A tryptophan, flanked on its strand by two aspartates, is the most distinctive residue of the ribonuclease T1 surface considered here. A 64-residue minibinder was modified against this target in steps, each made on the best design so far, termed the reference. Every structure and binding outcome described below was predicted computationally, and none was measured.

Target sequence: MKFTLATASIFFLSLASALPADDFAGLQERGEPSNAPIDWDGPNASASIKCGKNTYDGHDIYLATQHAVNLGMLDPPETRGAKNYPHPFDNDNSKNVQLHFPAHCPEHDQNRKEYPLVKNGPYNGGKNNKKYGDERVVFYYDGKAQGVDGHPLVYYCGLMTHEGAVPGGFLQCPDGK

Starting binder sequence: QEPYFDKNDILEVLGEEGYKEMMRKAEENKEVKTKSEFAREYIKENYPEVYDELLAKFKAKIGV

Backbone model:
Amino acid sequence: MKFTLATASIFFLSLASALPADDFAGLQERGEPSNAPIDWDGPNASASIKCGKNTYDGHDIYLATQHAVNLGMLDPPETRGAKNYPHPFDNDNSKNVQLHFPAHCPEHDQNRKEYPLVKNGPYNGGKNNKKYGDERVVFYYDGKAQGVDGHPLVYYCGLMTHEGAVPGGFLQCPDGK
Amino acid sequence: QEPYFDKNDILEVLGEEGYKEMMRKAEENKEVKTKSEFAREYIKENYPEVYDELLAKFKAKIGV
Repeated sequence: MKFTLATASIFFLSLASALPADDFAGLQERGEPSNAPIDWDGPNASASIKCGKNTYDGHDIYLATQHAVNLGMLDPPETRGAKNYPHPFDNDNSKNVQLHFPAHCPEHDQNRKEYPLVKNGPYNGGKNNKKYGDERVVFYYDGKAQGVDGHPLVYYCGLMTHEGAVPGGFLQCPDGK
Repeated sequence: QEPYFDKNDILEVLGEEGYKEMMRKAEENKEVKTKSEFAREYIKENYPEVYDELLAKFKAKIGV
């Protein structure tokens, strides 16, 4: 067992080891919400996606989505920042361009939500625009579905950015898959 | 559109031992595939009749 724990520390090289290798005790000690894993089909850690002025990998996208889902699972549910993320996302909010998402991310469903996507995240609040930036992950979670490992089953819908869009609007980013 | 299978449906059709073996292999491949991607391909390749049953369960859950 001791060498297995040391081997689990080797997963640290995938950058997922700093968060998933932790047993959540460290996060709870600092008073921040513990993030349970999610089961999802987003980009893997090797992906590199330019969205707006930034380049994100699958780990960045996972952390944002994981945190957003965990906030919604709190009792009562919580949000972060003055814009109350996560919150439902609908093309009525996009101002000028109909964004396209997979069929399991249906339009006009309150379970399809957006969350800020940032480097060195997850986003966890703040009052000014620079903290949440221009990029968002869009995801779908019905509050009860379980993935293959029994964790919340979360559908990856896509990425979007305010960068280059009309004020208040979005442009669709490559999804990285 | 790729289907997503949940744990309880997989357990029902593969049994506990089949599920554990699939998940062990998914863990070995987690650097290149998500667990859901691995499970879909694994079941489709090794248990095609089970795959059809799980696909039917998925379609029922999403109303198609």

## Step 1: Y4M, E31Q and S36E

Y4M and E31Q altered binder loops, and S36E altered helix 3. The starting design had no reliable placement on the target, so the original residues had no assignable contacts. Together, the changes were predicted to hurt binding. The variant's placement was also uncertain, and no single substitution could be blamed.

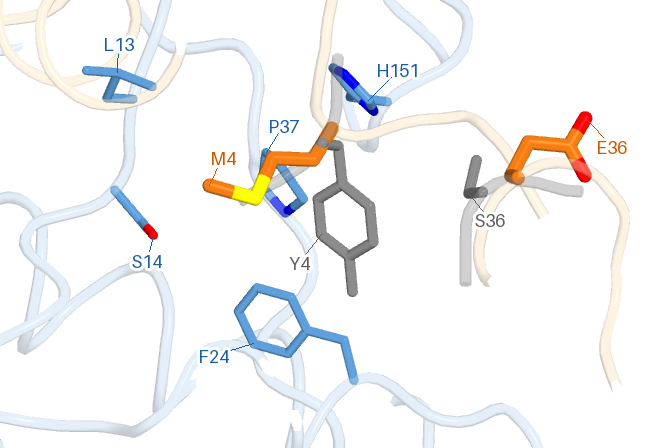
Y4M and S36E with target L13, S14, F24, P37 and H151, the old binder overlaid on the new pose, with old side chains in gray, new ones in orange and target residues in blue. Here and below, any dashes link polar atoms that lie close in one sampled model; only those that persist from model to model count as bonds in the text.

## Step 2: M23L

M23L put a branched hydrophobic side chain in place of a flexible one in helix 2, whose partners were unknown. The resulting binder was predicted to be on par with the reference. Its position on the target remained unresolved, and methionine was retained.

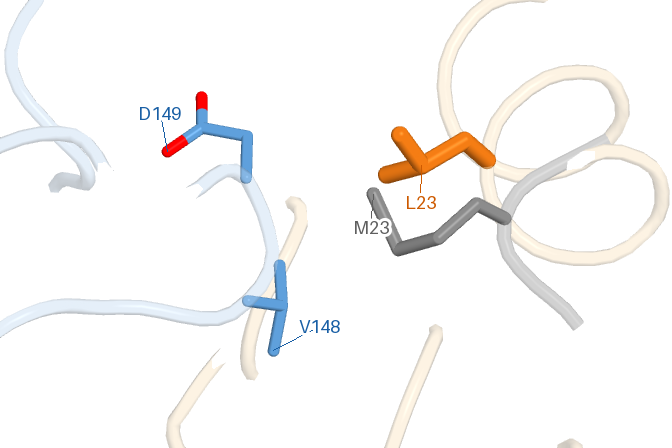
M23L with target V148 and D149.

## Step 3: F5I, K7V and V32L

The loop substitutions F5I and V32L accompanied K7V, which removed a positive charge from helix 1. In silico, the variant's affinity declined relative to the reference. Neither design had a dependable interface from which to infer a cause.

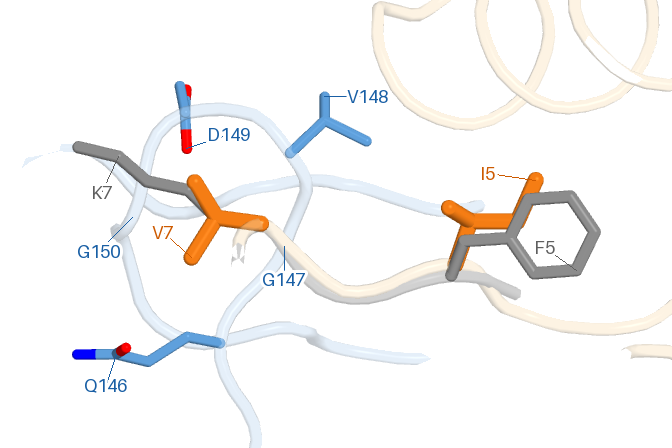
K7V and F5I with the target loop from Q146 to G150.

## Step 4: M23H

M23H replaced the same helix 2 methionine with a polar aromatic ring. The prediction flagged it as probably indistinguishable from the reference. Like leucine, histidine left the binding mode undefined and was not adopted.

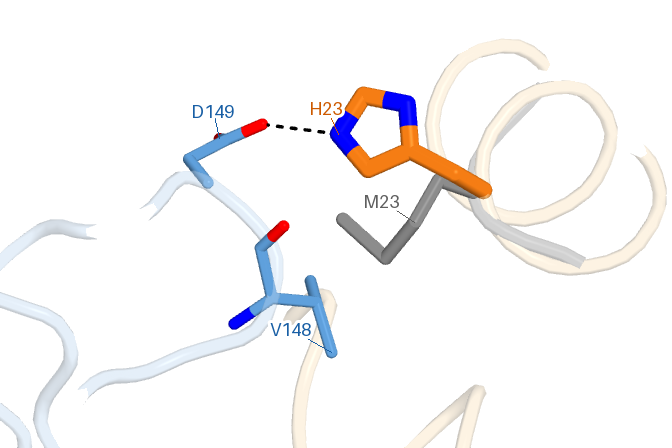
M23H with target V148 and D149, the old binder overlaid on the new pose.

## Step 5: K35Q

K35Q neutralized a helix 3 lysine with no established partner. The change was computed to hurt binding. The charge may have been useful, but there were no trustworthy contacts at this stage to confirm it.

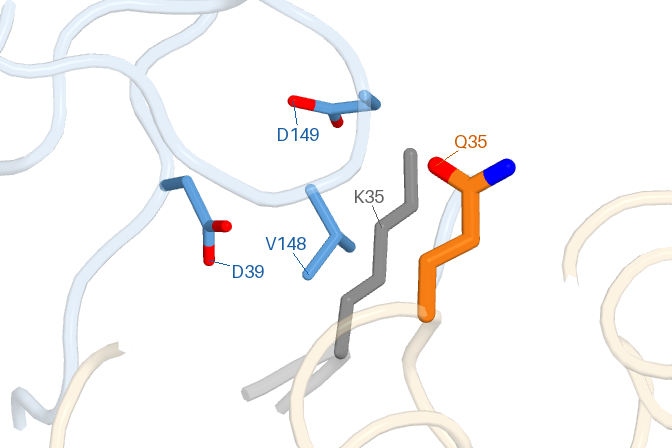
K35Q with target D39, V148 and D149.

## Step 6: K7R

K7R kept the positive charge in helix 1 while exchanging an amine for a broad guanidinium group. The resulting binder was predicted to be far better than the reference and replaced it.

A well-defined pose emerged, in which R7 lay against target Q146 and G150 and formed a backbone-to-backbone hydrogen bond with Q146. Lysine has the same backbone, so arginine's advantage may have come from its larger side chain settling against this loop.

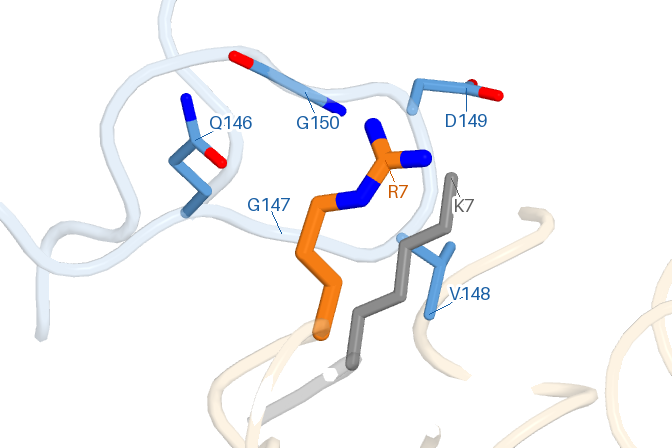
K7R with the target loop from Q146 to G150.

## Step 7: I62F

I62F enlarged a helix 4 residue that had only grazed target A103, H104, P106 and Y140. In silico, affinity improved over the reference, and the substitution was carried forward.

F62 nestled against target H104, P106, Y140 and Y155, suggesting that a flat aromatic side chain suited this cluster of rings. The pose shifted as well. Binder K61 gained a salt bridge to target D142, and binder A39 and V64 reached target V148 and A103, respectively, while R7 left target G150.

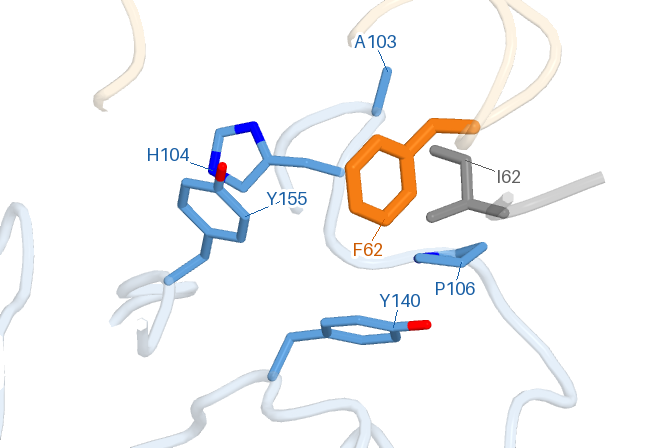
I62F with target A103, H104, P106, Y140 and Y155.

## Step 8: I10N

I10N introduced an amide into helix 1, where isoleucine had brushed target V148. The prediction flagged the variant as probably much looser than the reference.

N10 and R7 both pressed against target V148, but binder D6 lost target A145, and the K61 salt bridge disappeared. Placing a polar amide against valine may have cost it hydration without supplying a hydrogen-bond partner.

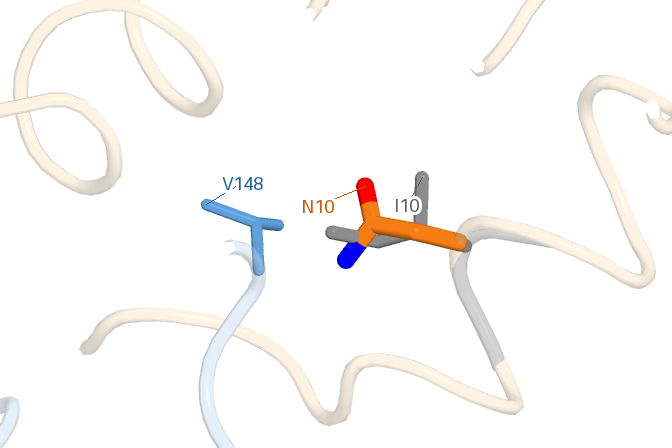
I10N with target V148, the old binder overlaid on the new pose.

## Step 9: F62L

F62L removed the ring that lay against target H104, P106, Y140 and Y155. The change was predicted to hurt binding severely.

Leucine kept those contacts except Y155, and the A39, K61 and V64 contacts acquired in step 7 vanished. Since both leucine and isoleucine fell short of phenylalanine, ring shape and reach appeared to matter beyond hydrophobicity.

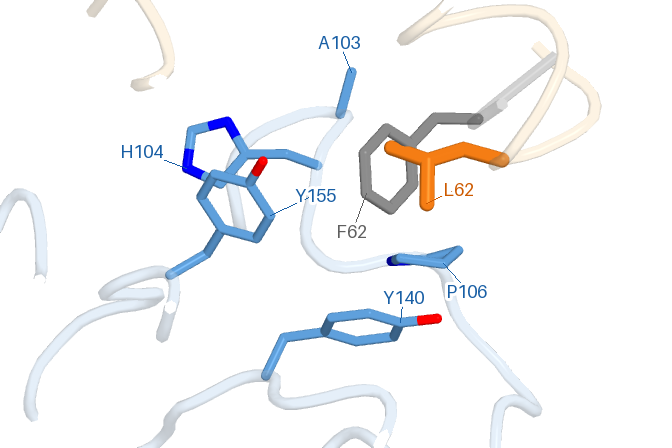
F62L with target A103, H104, P106, Y140 and Y155.

## Step 10: L11I

L11I moved the branch point of a helix 1 side chain that made no persistent target contact. The resulting binder was predicted to be better than the reference and took its place.

I11 likewise stayed off the target, although binder R7 gained contact with target V148. Altered packing within the binder was a possible cause, but the contacts gave no direct explanation.

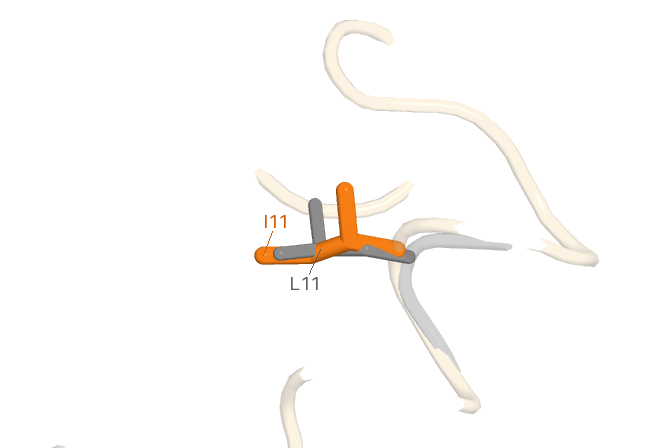
L11I, with no target residue near enough to be drawn.

## Step 11: I10Y, K35R and F58Y

I10Y, K35R and F58Y altered helices 1, 3 and 4. I10 had lightly touched target V148, K35 had formed a salt bridge with target D149, and F58 had rested on target H104 and Y155. In silico, the variant's affinity declined relative to the reference.

In a shifted pose, Y10 leaned on target V148, Y58 added hydrogen bonds to target H104, and binder S36 hydrogen-bonded to target D39. R35, however, did not preserve the salt bridge. That loss may have outweighed the gains, although the substitutions were not tested separately.

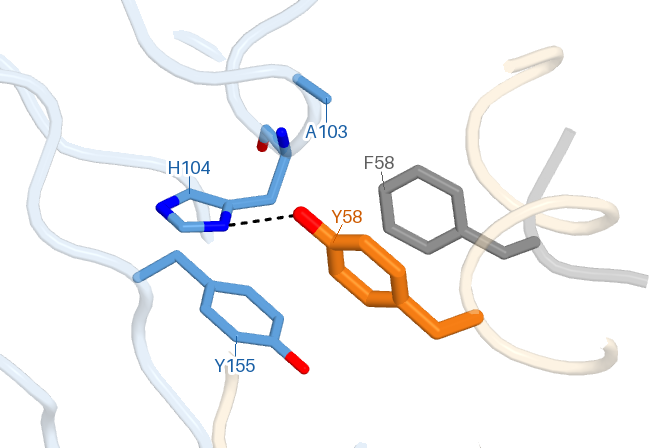
F58Y with target A103, H104 and Y155.

## Step 12: D6E, R7F and F62Y

D6E lengthened a loop residue touching target A145. R7F replaced the arginine that engaged target Q146 and V148, and F62Y added a hydroxyl within the ring cluster. The prediction flagged the combination as probably far looser than the reference.

The binder adopted a different pose, with F7 against target D41 and neither E6 nor Y62 in lasting contact. Both anchoring patches had apparently been disrupted, but the responsible substitution could not be identified.

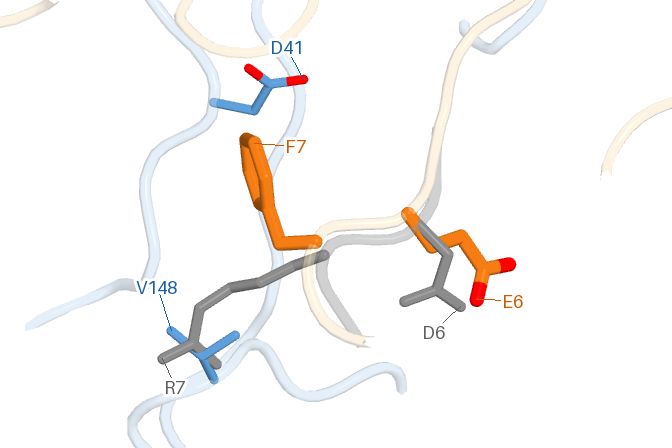
R7F and D6E with target D41 and V148, the old binder overlaid on the new pose.

## Step 13: Y19F, T34N and F58L

Y19F removed a helix 2 hydroxyl that hydrogen-bonded to the backbone of target V148. T34N altered a loop residue with no regular target partner, and F58L shrank a side chain resting on target H104 and Y155. The changes were predicted to help binding, and all were carried forward.

F19 lay against target V148, while N34 and L58 only skimmed target W40 and Y155, respectively. Binder P3 now met target H104 and Y155, and the Y4 backbone hydrogen-bonded to target D41, although R7 no longer packed against V148. The smaller residue 58 may have made room for the binder's N-terminal loop, but credit belonged to the set.

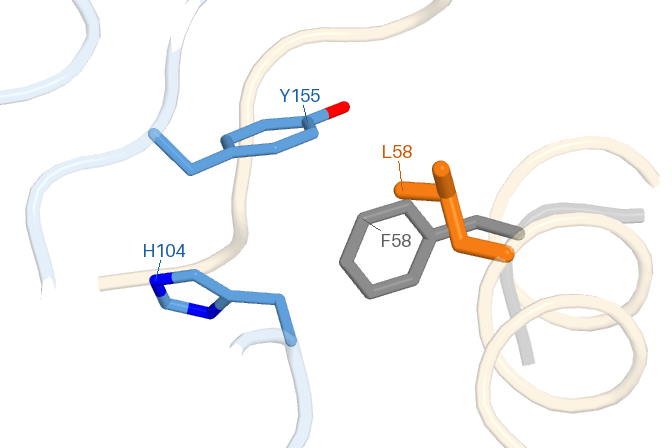
F58L with target H104 and Y155.

## Step 14: S36K, F62W and V64E

S36K replaced a helix 3 serine in marginal contact with target D39, G147 and V148. F62W enlarged the side chain in the ring cluster, and V64E put a charge on the terminal residue touching target A103. The resulting binder was predicted to be far poorer than the reference.

K36 formed a salt bridge with target D39, but W62 lost target P106 and Y140, and E64 disengaged. The pose shifted, undoing the recent P3 and Y4 gains. Tryptophan may have been too bulky, though its effect was not isolated.

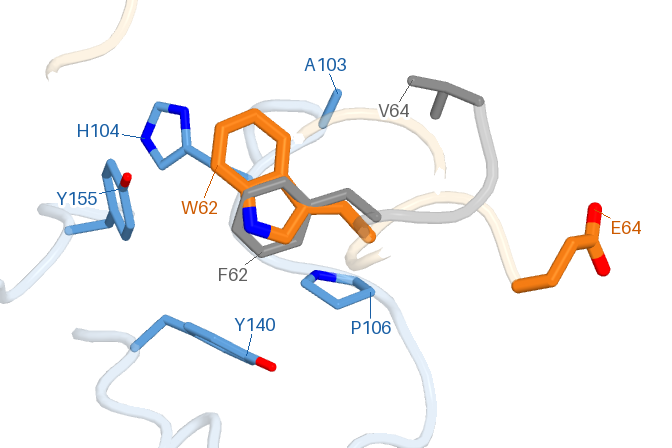
F62W and V64E with target A103, H104, P106, Y140 and Y155.

## Step 15: K61Q

K61Q neutralized the helix 4 lysine paired with target D142. In silico, affinity declined sharply relative to the reference.

Q61 hardly reached D142. Binder Y4 lost its hydrogen bond to target D41, and binder D6 and F62 lost target A145 and A103, respectively. New hydrogen bonds from D6 and S36 did not compensate, suggesting that the salt bridge had helped position the wider interface.

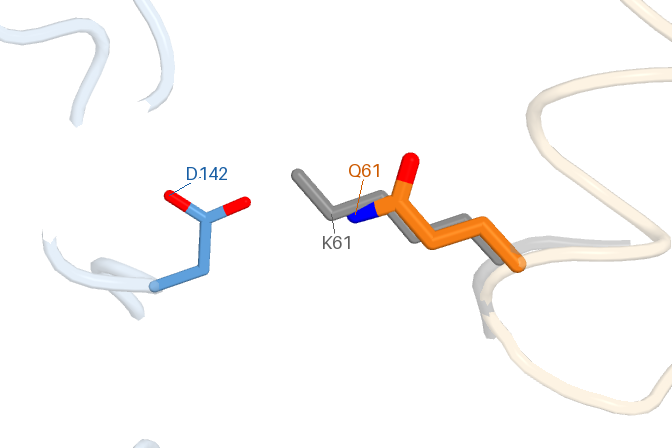
K61Q with target D142, the old binder overlaid on the new pose.

## Final design and target preferences

The best design came from step 13 and carried K7R, L11I, Y19F, T34N, F58L and I62F. It was predicted to bind far better than the start, with a confidently modelled interface.

Final binder sequence: QEPYFDRNDIIEVLGEEGFKEMMRKAEENKEVKNKSEFAREYIKENYPEVYDELLAKLKAKFGV

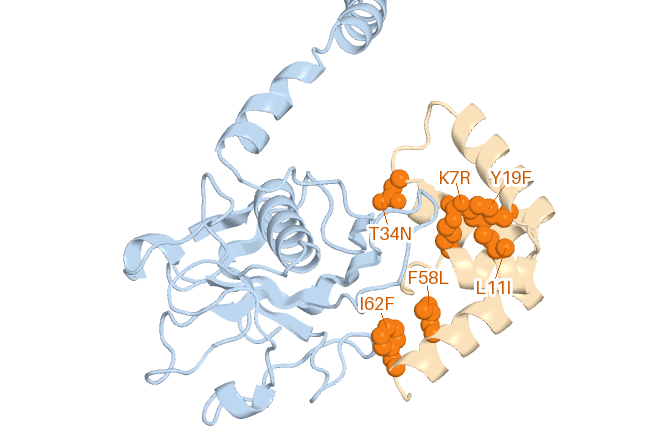
The final complex, with the target in pale blue, the binder in pale orange and side chains differing from the start as orange spheres.

The predictions favored arginine at binder position 7, beside target Q146, and phenylalanine at 62, among target A103, H104, P106, Y140 and Y155. They also favored lysine at 61 opposite target D142 and, less conclusively, lysine at 35 opposite target D149. Hydrophobic F19 and M23 covered target V148, while the binder's P3 and Y4 extended the interface across target W40, D41, H104, L153 and Y155.

The predictions argued against an aliphatic side chain at binder position 62, asparagine at 10, and glutamine in place of either lysine. Tyrosine or tryptophan at 62 and valine or phenylalanine at 7 were also disfavored, although these appeared only in combination with other substitutions.